# Reading a protease surface: substitutions in a nanobody interface

K41 was the most distinctive residue of this site: a lysine on a β-strand, its long, charged side chain set among the hydrophobic residues V40, I43, A57, V59, V72 and I73. Around that strand surface lay loops carrying N23, Y24, K38, P39, Q61, P70 and P71, and a helix contributed N85. The target was a retroviral-type aspartyl protease from Archaea, possibly one domain of a longer protein. Every structure and every verdict on binding here was computed, not measured, and whether any of these designs binds in reality is unknown.

Target sequence: MELHEKVKFNGFEIDCEVDTGTNYTVFKRDIFKKAGVKPVKKIKAIFADGREKEVNAYVEQIEIRGCKLPPVILVEGEQNLLGHNVLQQLGAVIDEKKGKIIYRVCPSEIPKI

The binder was a nanobody, a single antibody domain that recognizes its target mainly through three loops, CDR1, CDR2 and CDR3. Both chains are numbered sequentially from the first residue shown.

Starting nanobody: EVQLVESGGGLVQAGGSLGLSCSASGLTSSILAMGWYRQAPGKQREFVARISYYGNTKYADTVKGRFTISRDNAKNTVYLQMNSLKPEDTAVYYCSSLTPGNRLYWGQGTLVTVSS

In the starting model, CDR1 and CDR2 of the nanobody covered the target's K41 region, while CDR3 reached toward V59, V72, I73 and N85. Each mutant below was compared with the running best, which at first was this starting design.

## S29T, S52N and L98G

This mutant carried one substitution in each CDR. S29 in CDR1 gave a backbone hydrogen bond to the target's K41, S52 in CDR2 lay against V40, and L98 in CDR3 lay against V59.

With S29T, S52N and L98G together, predicted binding deteriorated versus the running best, which was kept. The model did not settle on a reliable placement, so no new contacts could be read. L98G removed an entire hydrophobic side chain that had faced V59, a likely cost, but the three effects could not be separated.

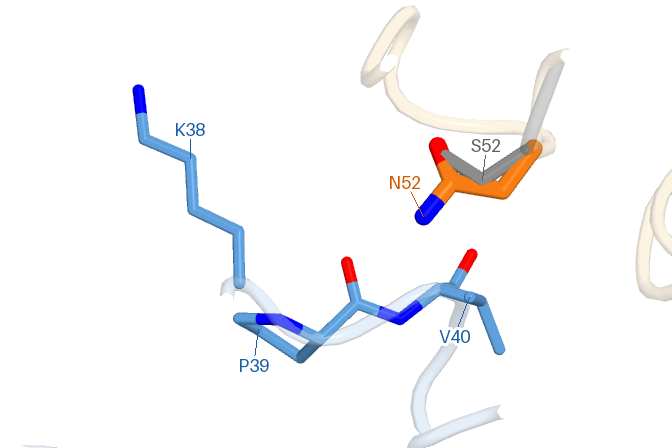
Close-up of S52N near the target's K38, P39 and V40, with the old side chain in gray, the new one in orange and the target's residues in blue. Dashes in these pictures mark polar contacts in a single prediction; some don't hold up in repeat predictions, and the text doesn't count them.

## K58R, N102W and L104V

K58 in CDR2 formed a salt bridge with the target's E60. N102 in CDR3 was the busiest polar residue: its side chain hydrogen-bonded to the backbone of P71 and I73 and to N85, and it also lay against V72 and I73. L104, further along CDR3, touched P111.

Following K58R, N102W and L104V, predicted binding to the target was reduced, and the running best stayed in place. Again the placement was too uncertain to read. Arginine kept the positive charge at 58, whereas tryptophan at 102 replaced a compact amide with a large aromatic ring. That may have been the harder change to absorb, though the combination leaves this open.

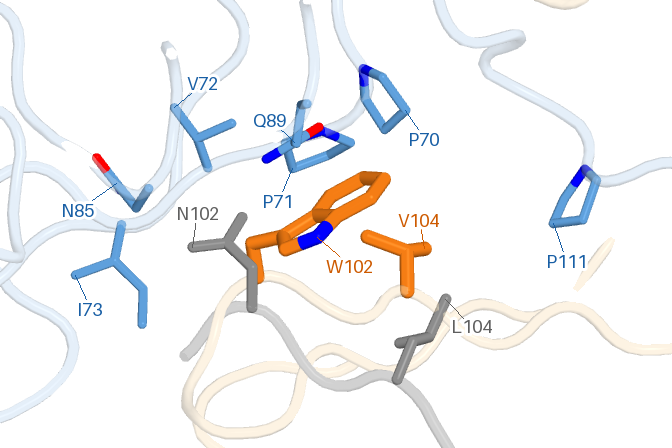
Close-up of N102W and L104V, with the target's P70, P71, V72, I73, N85, Q89 and P111.

## T99D

T99, in CDR3, only grazed the target's I73.

Against the running best, T99D likely tied on predicted binding, so the design was not carried forward. D99 still only grazed I73. Nearby, P100 gained a backbone hydrogen bond to Y24, while N102 lost its hydrogen bond to the backbone of P71 and its contact with V72. The new charge probably mattered little because the side chain sat at the margin of the interface.

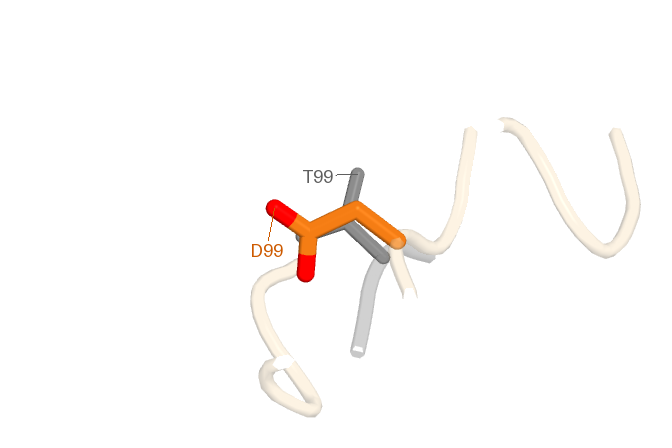
Close-up of T99D, where no target residue is near enough to be drawn.

## R50D, S52I and N102E

R50, at the start of CDR2, made only marginal contact with the target's V59 and P71. S52 lay against V40, and N102 held the polar and hydrophobic contacts described above.

With R50D, S52I and N102E, predicted binding deteriorated versus the running best, which remained unchanged. No dependable arrangement emerged. Two new acidic groups, one in place of an arginine and one in place of a neutral amide, changed the charge of the binding surface considerably. This may have contributed, but no single substitution can be blamed.

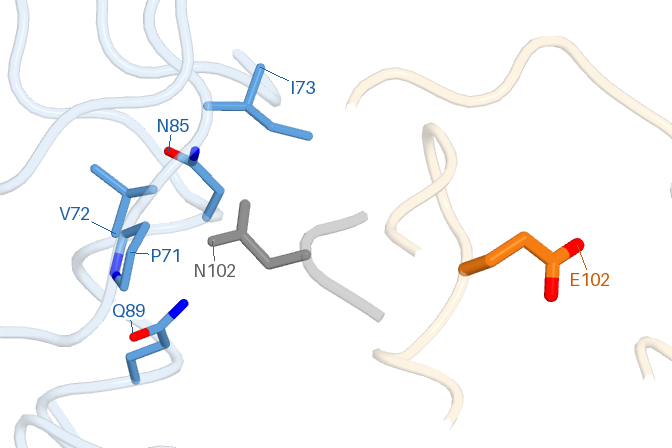
Close-up of N102E, with the target's P71, V72, I73, N85 and Q89.

## L32F, R50N and K58S

L32 in CDR1 rested on the target's K41 and I73. R50 made marginal contact with V59 and P71, and K58 held its salt bridge with E60.

Following L32F, R50N and K58S, predicted binding to the target was enhanced, and this mutant became the running best. F32 now touched V40, K41, I43, A57, V59 and I73. N50 settled against P71, and S58 exchanged the salt bridge for contact with Q61. The whole nanobody shifted: framework residues Y37 and F47 reached P70, and F47 also reached P71, while S52 lost V40 and both Y53 and Y54 lost K41. The larger aromatic side chain at 32 plausibly suited this mostly hydrophobic surface, although the gain belonged to the three substitutions jointly.

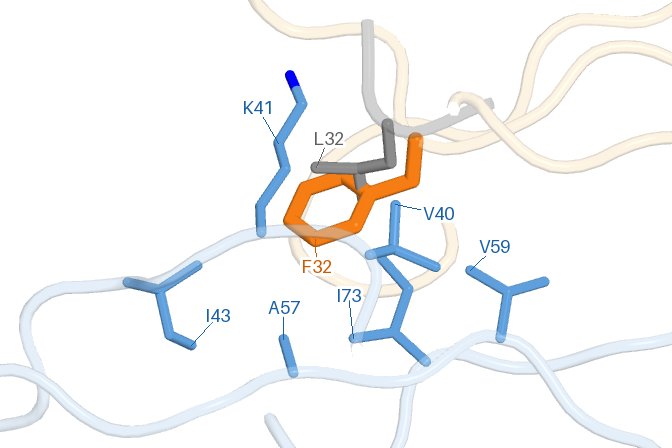
Close-up of L32F, with the target's V40, K41, I43, A57, V59 and I73.

## F32Y, N50R and N102D

F32 now spanned the hydrophobic strand surface, and N50 lay against P71. The side chain of N102 hydrogen-bonded to the backbone of I73, and the residue also touched V72, I73 and N85.

Against the running best, F32Y, N50R and N102D likely lost on predicted binding, by a large margin, and the mutant was set aside. Its placement could not be trusted. Tyrosine added a polar hydroxyl to a ring in hydrophobic surroundings, and aspartate put a negative charge in place of an amide. Either could have hurt, and the mutant does not say which did.

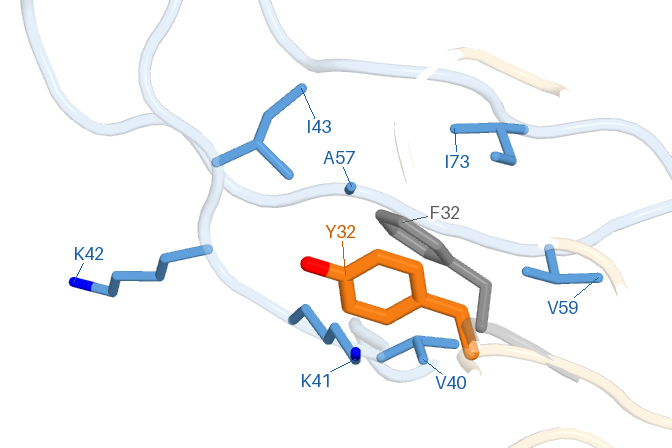
Close-up of F32Y, with the target's V40, K41, K42, I43, A57, V59 and I73.

## F32I, N50R and P100Y

F32 and N50 had the contacts just described. P100, in CDR3, came only marginally near the target's Y24 and I73.

With F32I, N50R and P100Y, predicted binding deteriorated greatly versus the running best, which was retained. No trustworthy contacts resulted. Isoleucine is hydrophobic but smaller than phenylalanine and not aromatic, so it probably covered less of the surface. The other two changes may have contributed as well.

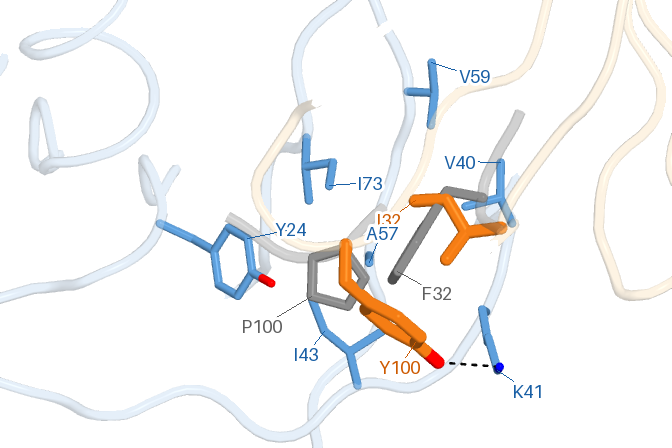
Close-up of F32I and P100Y, with the target's Y24, V40, K41, I43, A57, V59 and I73.

## Y53W

Y53, in CDR2, had only slight contact with the target's V40 after the earlier shift.

Following Y53W, predicted binding to the target was enhanced, and the mutant became the running best. W53 lay against both V40 and K41. As the only substitution, it could be credited directly: tryptophan's larger aromatic surface likely gave this position a firmer hold on the strand.

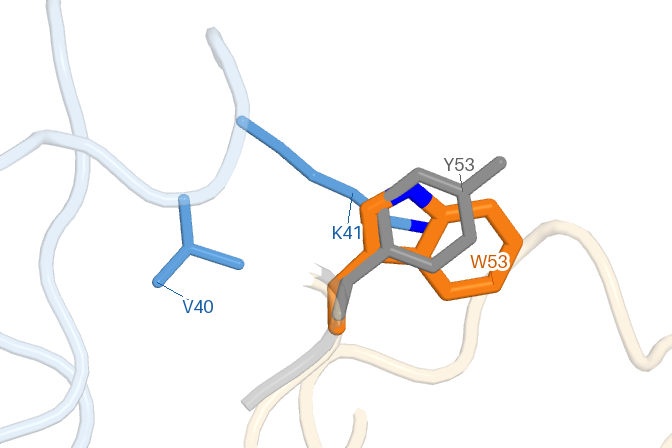
Close-up of Y53W, with the target's V40 and K41.

## G101E

G101, in CDR3, used its backbone to hydrogen-bond to the target's Y24.

Against the running best, G101E likely lost on predicted binding, again by a large margin, and was not carried forward. The modelled placement became unreliable. Glycine has no side chain, so glutamate added both bulk and charge where there had been neither, and the tight approach to Y24 probably could not accommodate them.

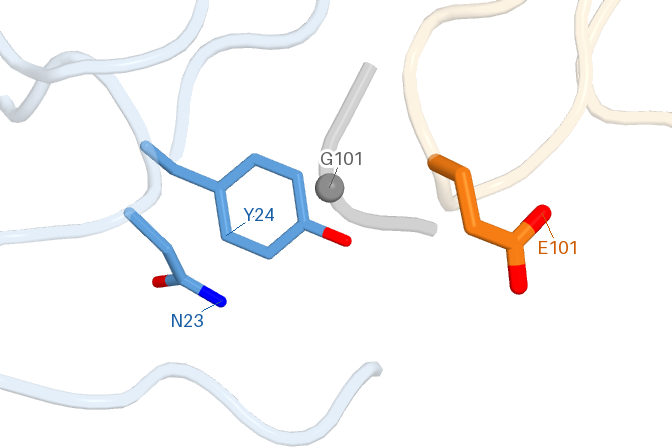
Close-up of G101E, with the target's N23 and Y24.

## P100I

P100, next to that glycine, grazed the target's Y24 and I73.

With P100I, predicted binding held steady versus the running best, which was kept. I100 still grazed Y24, and N102 lost its contact with V72. A residue this lightly engaged probably had little to lose when one hydrophobic side chain replaced another.

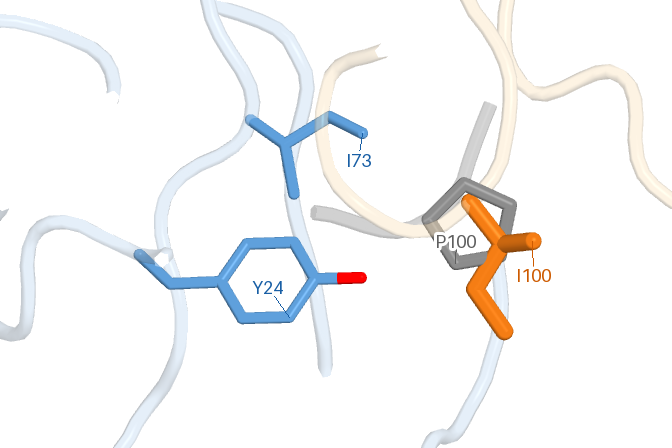
Close-up of P100I, with the target's Y24 and I73.

## N50R

N50 lay against the target's P71. This substitution tested arginine there alone.

Following N50R, predicted binding to the target was reduced, and asparagine stayed. R50 only skimmed P71, and the nanobody moved. S52 regained V40, Y54 regained K41 and N56 touched K38, but F32 lost V59, and Y37 and F47 lost P70. The long, charged arginine probably fitted less well beside the proline than the compact, neutral asparagine.

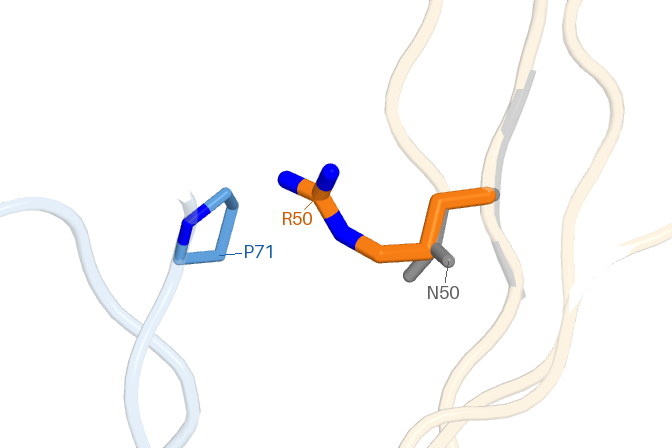
Close-up of N50R, with the target's P71.

## N102T

The side chain of N102 hydrogen-bonded to the backbone of the target's I73, and the residue lay against V72, I73 and N85.

Against the running best, N102T likely lost on predicted binding, and heavily; the mutant was discarded. T102 turned to H84 and N85 and hydrogen-bonded to Q88, giving up V72 and I73. Threonine is polar too, but it lacks asparagine's amide, which probably explains why it did not reproduce the same contacts.

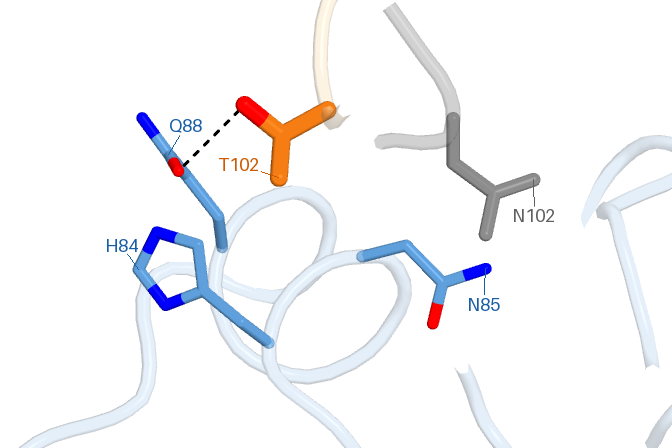
Close-up of N102T, with the target's H84, N85 and Q88.

## Y54I

Y54, in CDR2, lay against the target's K38, P39 and V40.

With Y54I, predicted binding improved greatly over the running best, and the mutant took its place. I54 kept K38 and V40 but no longer touched P39. An aliphatic side chain is a reasonable partner for V40, yet the contacts became fewer, not more, and do not explain so large a gain.

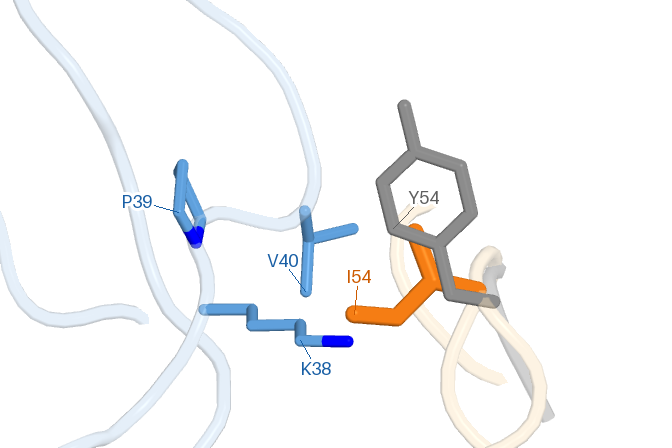
Close-up of Y54I, with the target's K38, P39 and V40.

## S30G

S30, in CDR1, only brushed the target's K41.

Following S30G, predicted binding to the target was essentially unaltered, and the running best was retained. G30 brushed K41 in the same way. The serine side chain was probably contributing little.

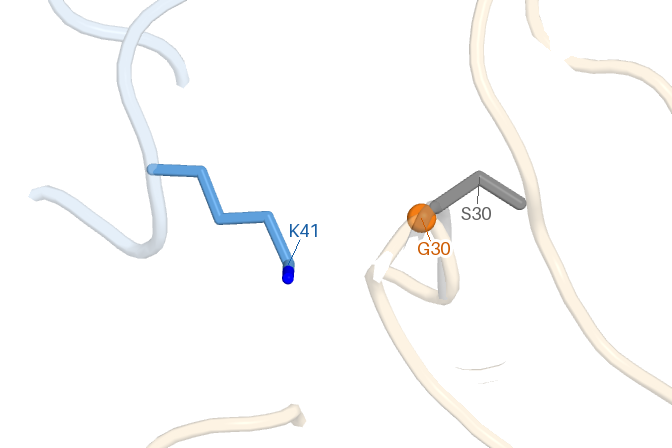
Close-up of S30G, with the target's K41.

## G101T

G101 still made its backbone hydrogen bond to the target's Y24. Threonine offered a smaller, uncharged alternative to the glutamate tried earlier.

Against the running best, G101T likely lost on predicted binding, once more by a wide margin, so glycine remained. T101 held no lasting contact with the target, and N102 lost both its hydrogen bond to the backbone of I73 and its packing there. Since threonine carries no charge, the added bulk alone was probably enough to disturb this part of CDR3.

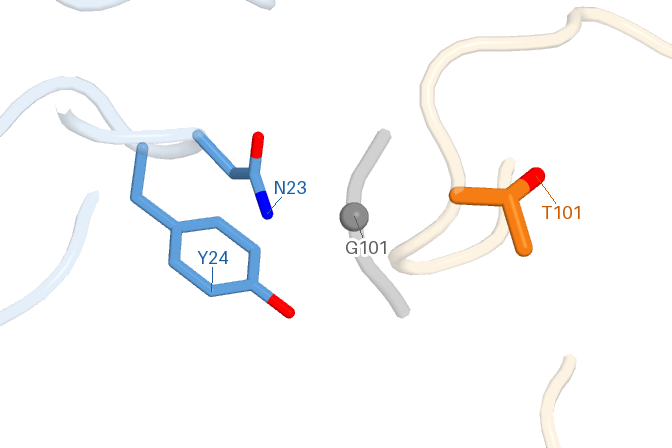
Close-up of G101T, with the target's N23 and Y24.

## P100I, with I54 in place

The same substitution was made again, now beside the isoleucine at 54. P100 still had slight contact with the target's Y24 and I73.

With P100I, predicted binding again held roughly steady versus the running best, which did not change. I100 grazed the same two residues, consistent with a position of minor importance.

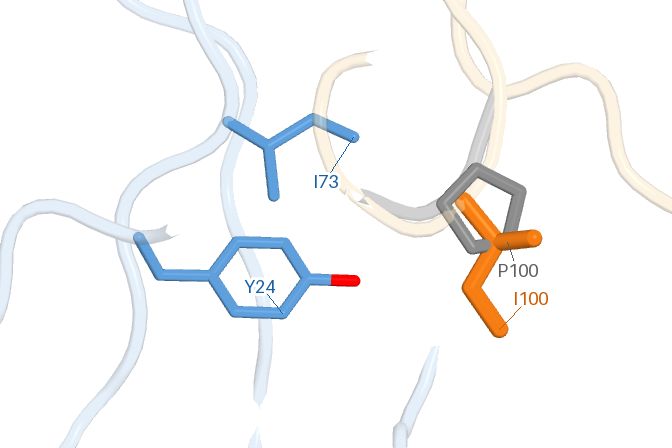
Close-up of P100I, with the target's Y24 and I73.

## F32T, S52E and G101F

F32 covered V40, K41, I43, A57, V59 and I73 on the target. S52 came only slightly near V40 and V59, and G101 made its backbone hydrogen bond to Y24.

Following F32T, S52E and G101F, predicted binding to the target was greatly reduced, and the mutant was dropped. No reliable placement was found. Threonine is much smaller than phenylalanine and partly polar, so it probably gave up much of the hydrophobic contact, while phenylalanine put a bulky ring where glycine had been. Their shares of the loss cannot be divided.

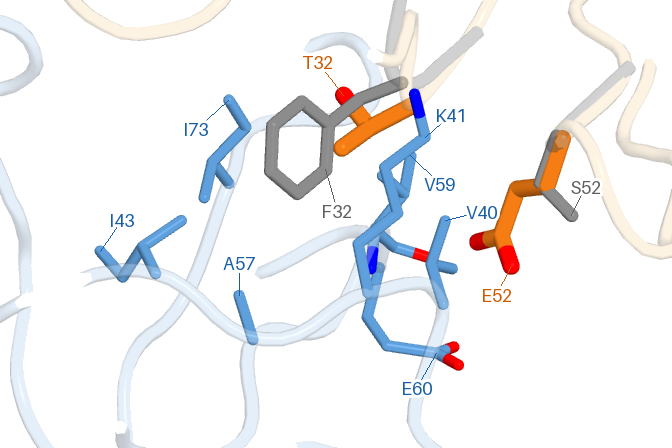
Close-up of F32T and S52E, with the target's V40, K41, I43, A57, V59, E60 and I73.

## N102F

In the running best, the side chain of N102 hydrogen-bonded to the backbone of the target's N23 and I73, its backbone hydrogen-bonded to N85, and the residue lay against I73 and N85.

Against the running best, N102F likely lost on predicted binding, and asparagine was kept. F102 lay against N23, H84, N85 and Q88, so contact was plentiful, but I73 was no longer among its partners. Phenylalanine's side chain cannot form the hydrogen bonds that asparagine's did, which is the likeliest reason for the loss.

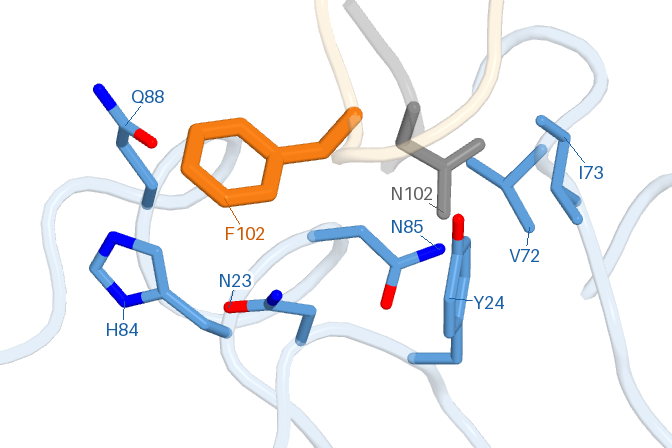
Close-up of N102F, with the target's N23, Y24, V72, I73, H84, N85 and Q88.

## The final design

The overall best was the Y54I mutant, which also carried L32F, R50N, K58S and Y53W. Its predicted binding was far better than that of the starting design, and its modelled interface was confident.

Final nanobody: EVQLVESGGGLVQAGGSLGLSCSASGLTSSIFAMGWYRQAPGKQREFVANISWIGNTSYADTVKGRFTISRDNAKNTVYLQMNSLKPEDTAVYYCSSLTPGNRLYWGQGTLVTVSS

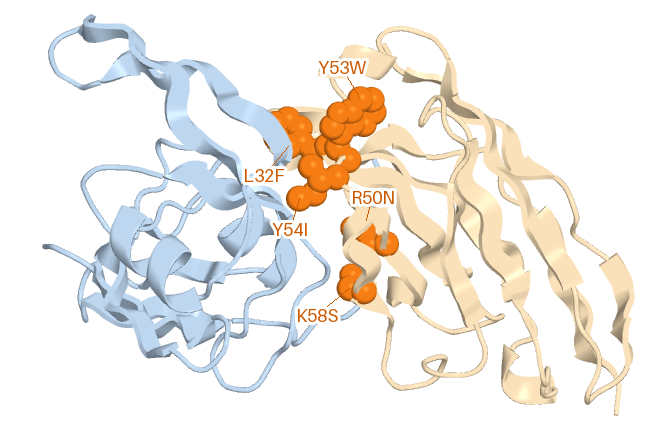
The whole final complex, with the target in pale blue, the binder in pale orange and the side chains that differ from the start as orange spheres.

## What this target wants from a binder

The predictions favor a large aromatic side chain in CDR1 against the strand surface formed by V40, K41, I43, A57, V59 and I73. Phenylalanine at 32 filled that role, and mutants replacing it with tyrosine, isoleucine or threonine all fell far behind. Each also carried other substitutions, so the preference is strong but not isolated.

In CDR2, they favor tryptophan at 53, over V40 and K41, and isoleucine at 54, near K38 and V40; each was supported by a single substitution, though the size of the second gain remains unexplained. Beside P71, they favor a compact, neutral asparagine at 50 over arginine. The salt bridge from K58 to E60 appeared dispensable, since the mutant that gave it up still improved, with two other changes present.

In CDR3, the clearest advice is to leave G101 and N102 alone. Glycine at 101 allowed a backbone hydrogen bond to Y24, and both glutamate and threonine there were predicted to be very costly. Asparagine at 102 combined side-chain hydrogen bonds to the target's backbone with contact at I73 and N85. Threonine and phenylalanine each failed alone to replace it, and tryptophan, aspartate and glutamate appeared only in losing combinations.

Positions at the margin were more forgiving: S30G, P100I and, in the starting design, T99D changed little. The predictions therefore favor broad hydrophobic contact over the strands, a precise amide near I73 and N85, and no added bulk where CDR3 passes Y24.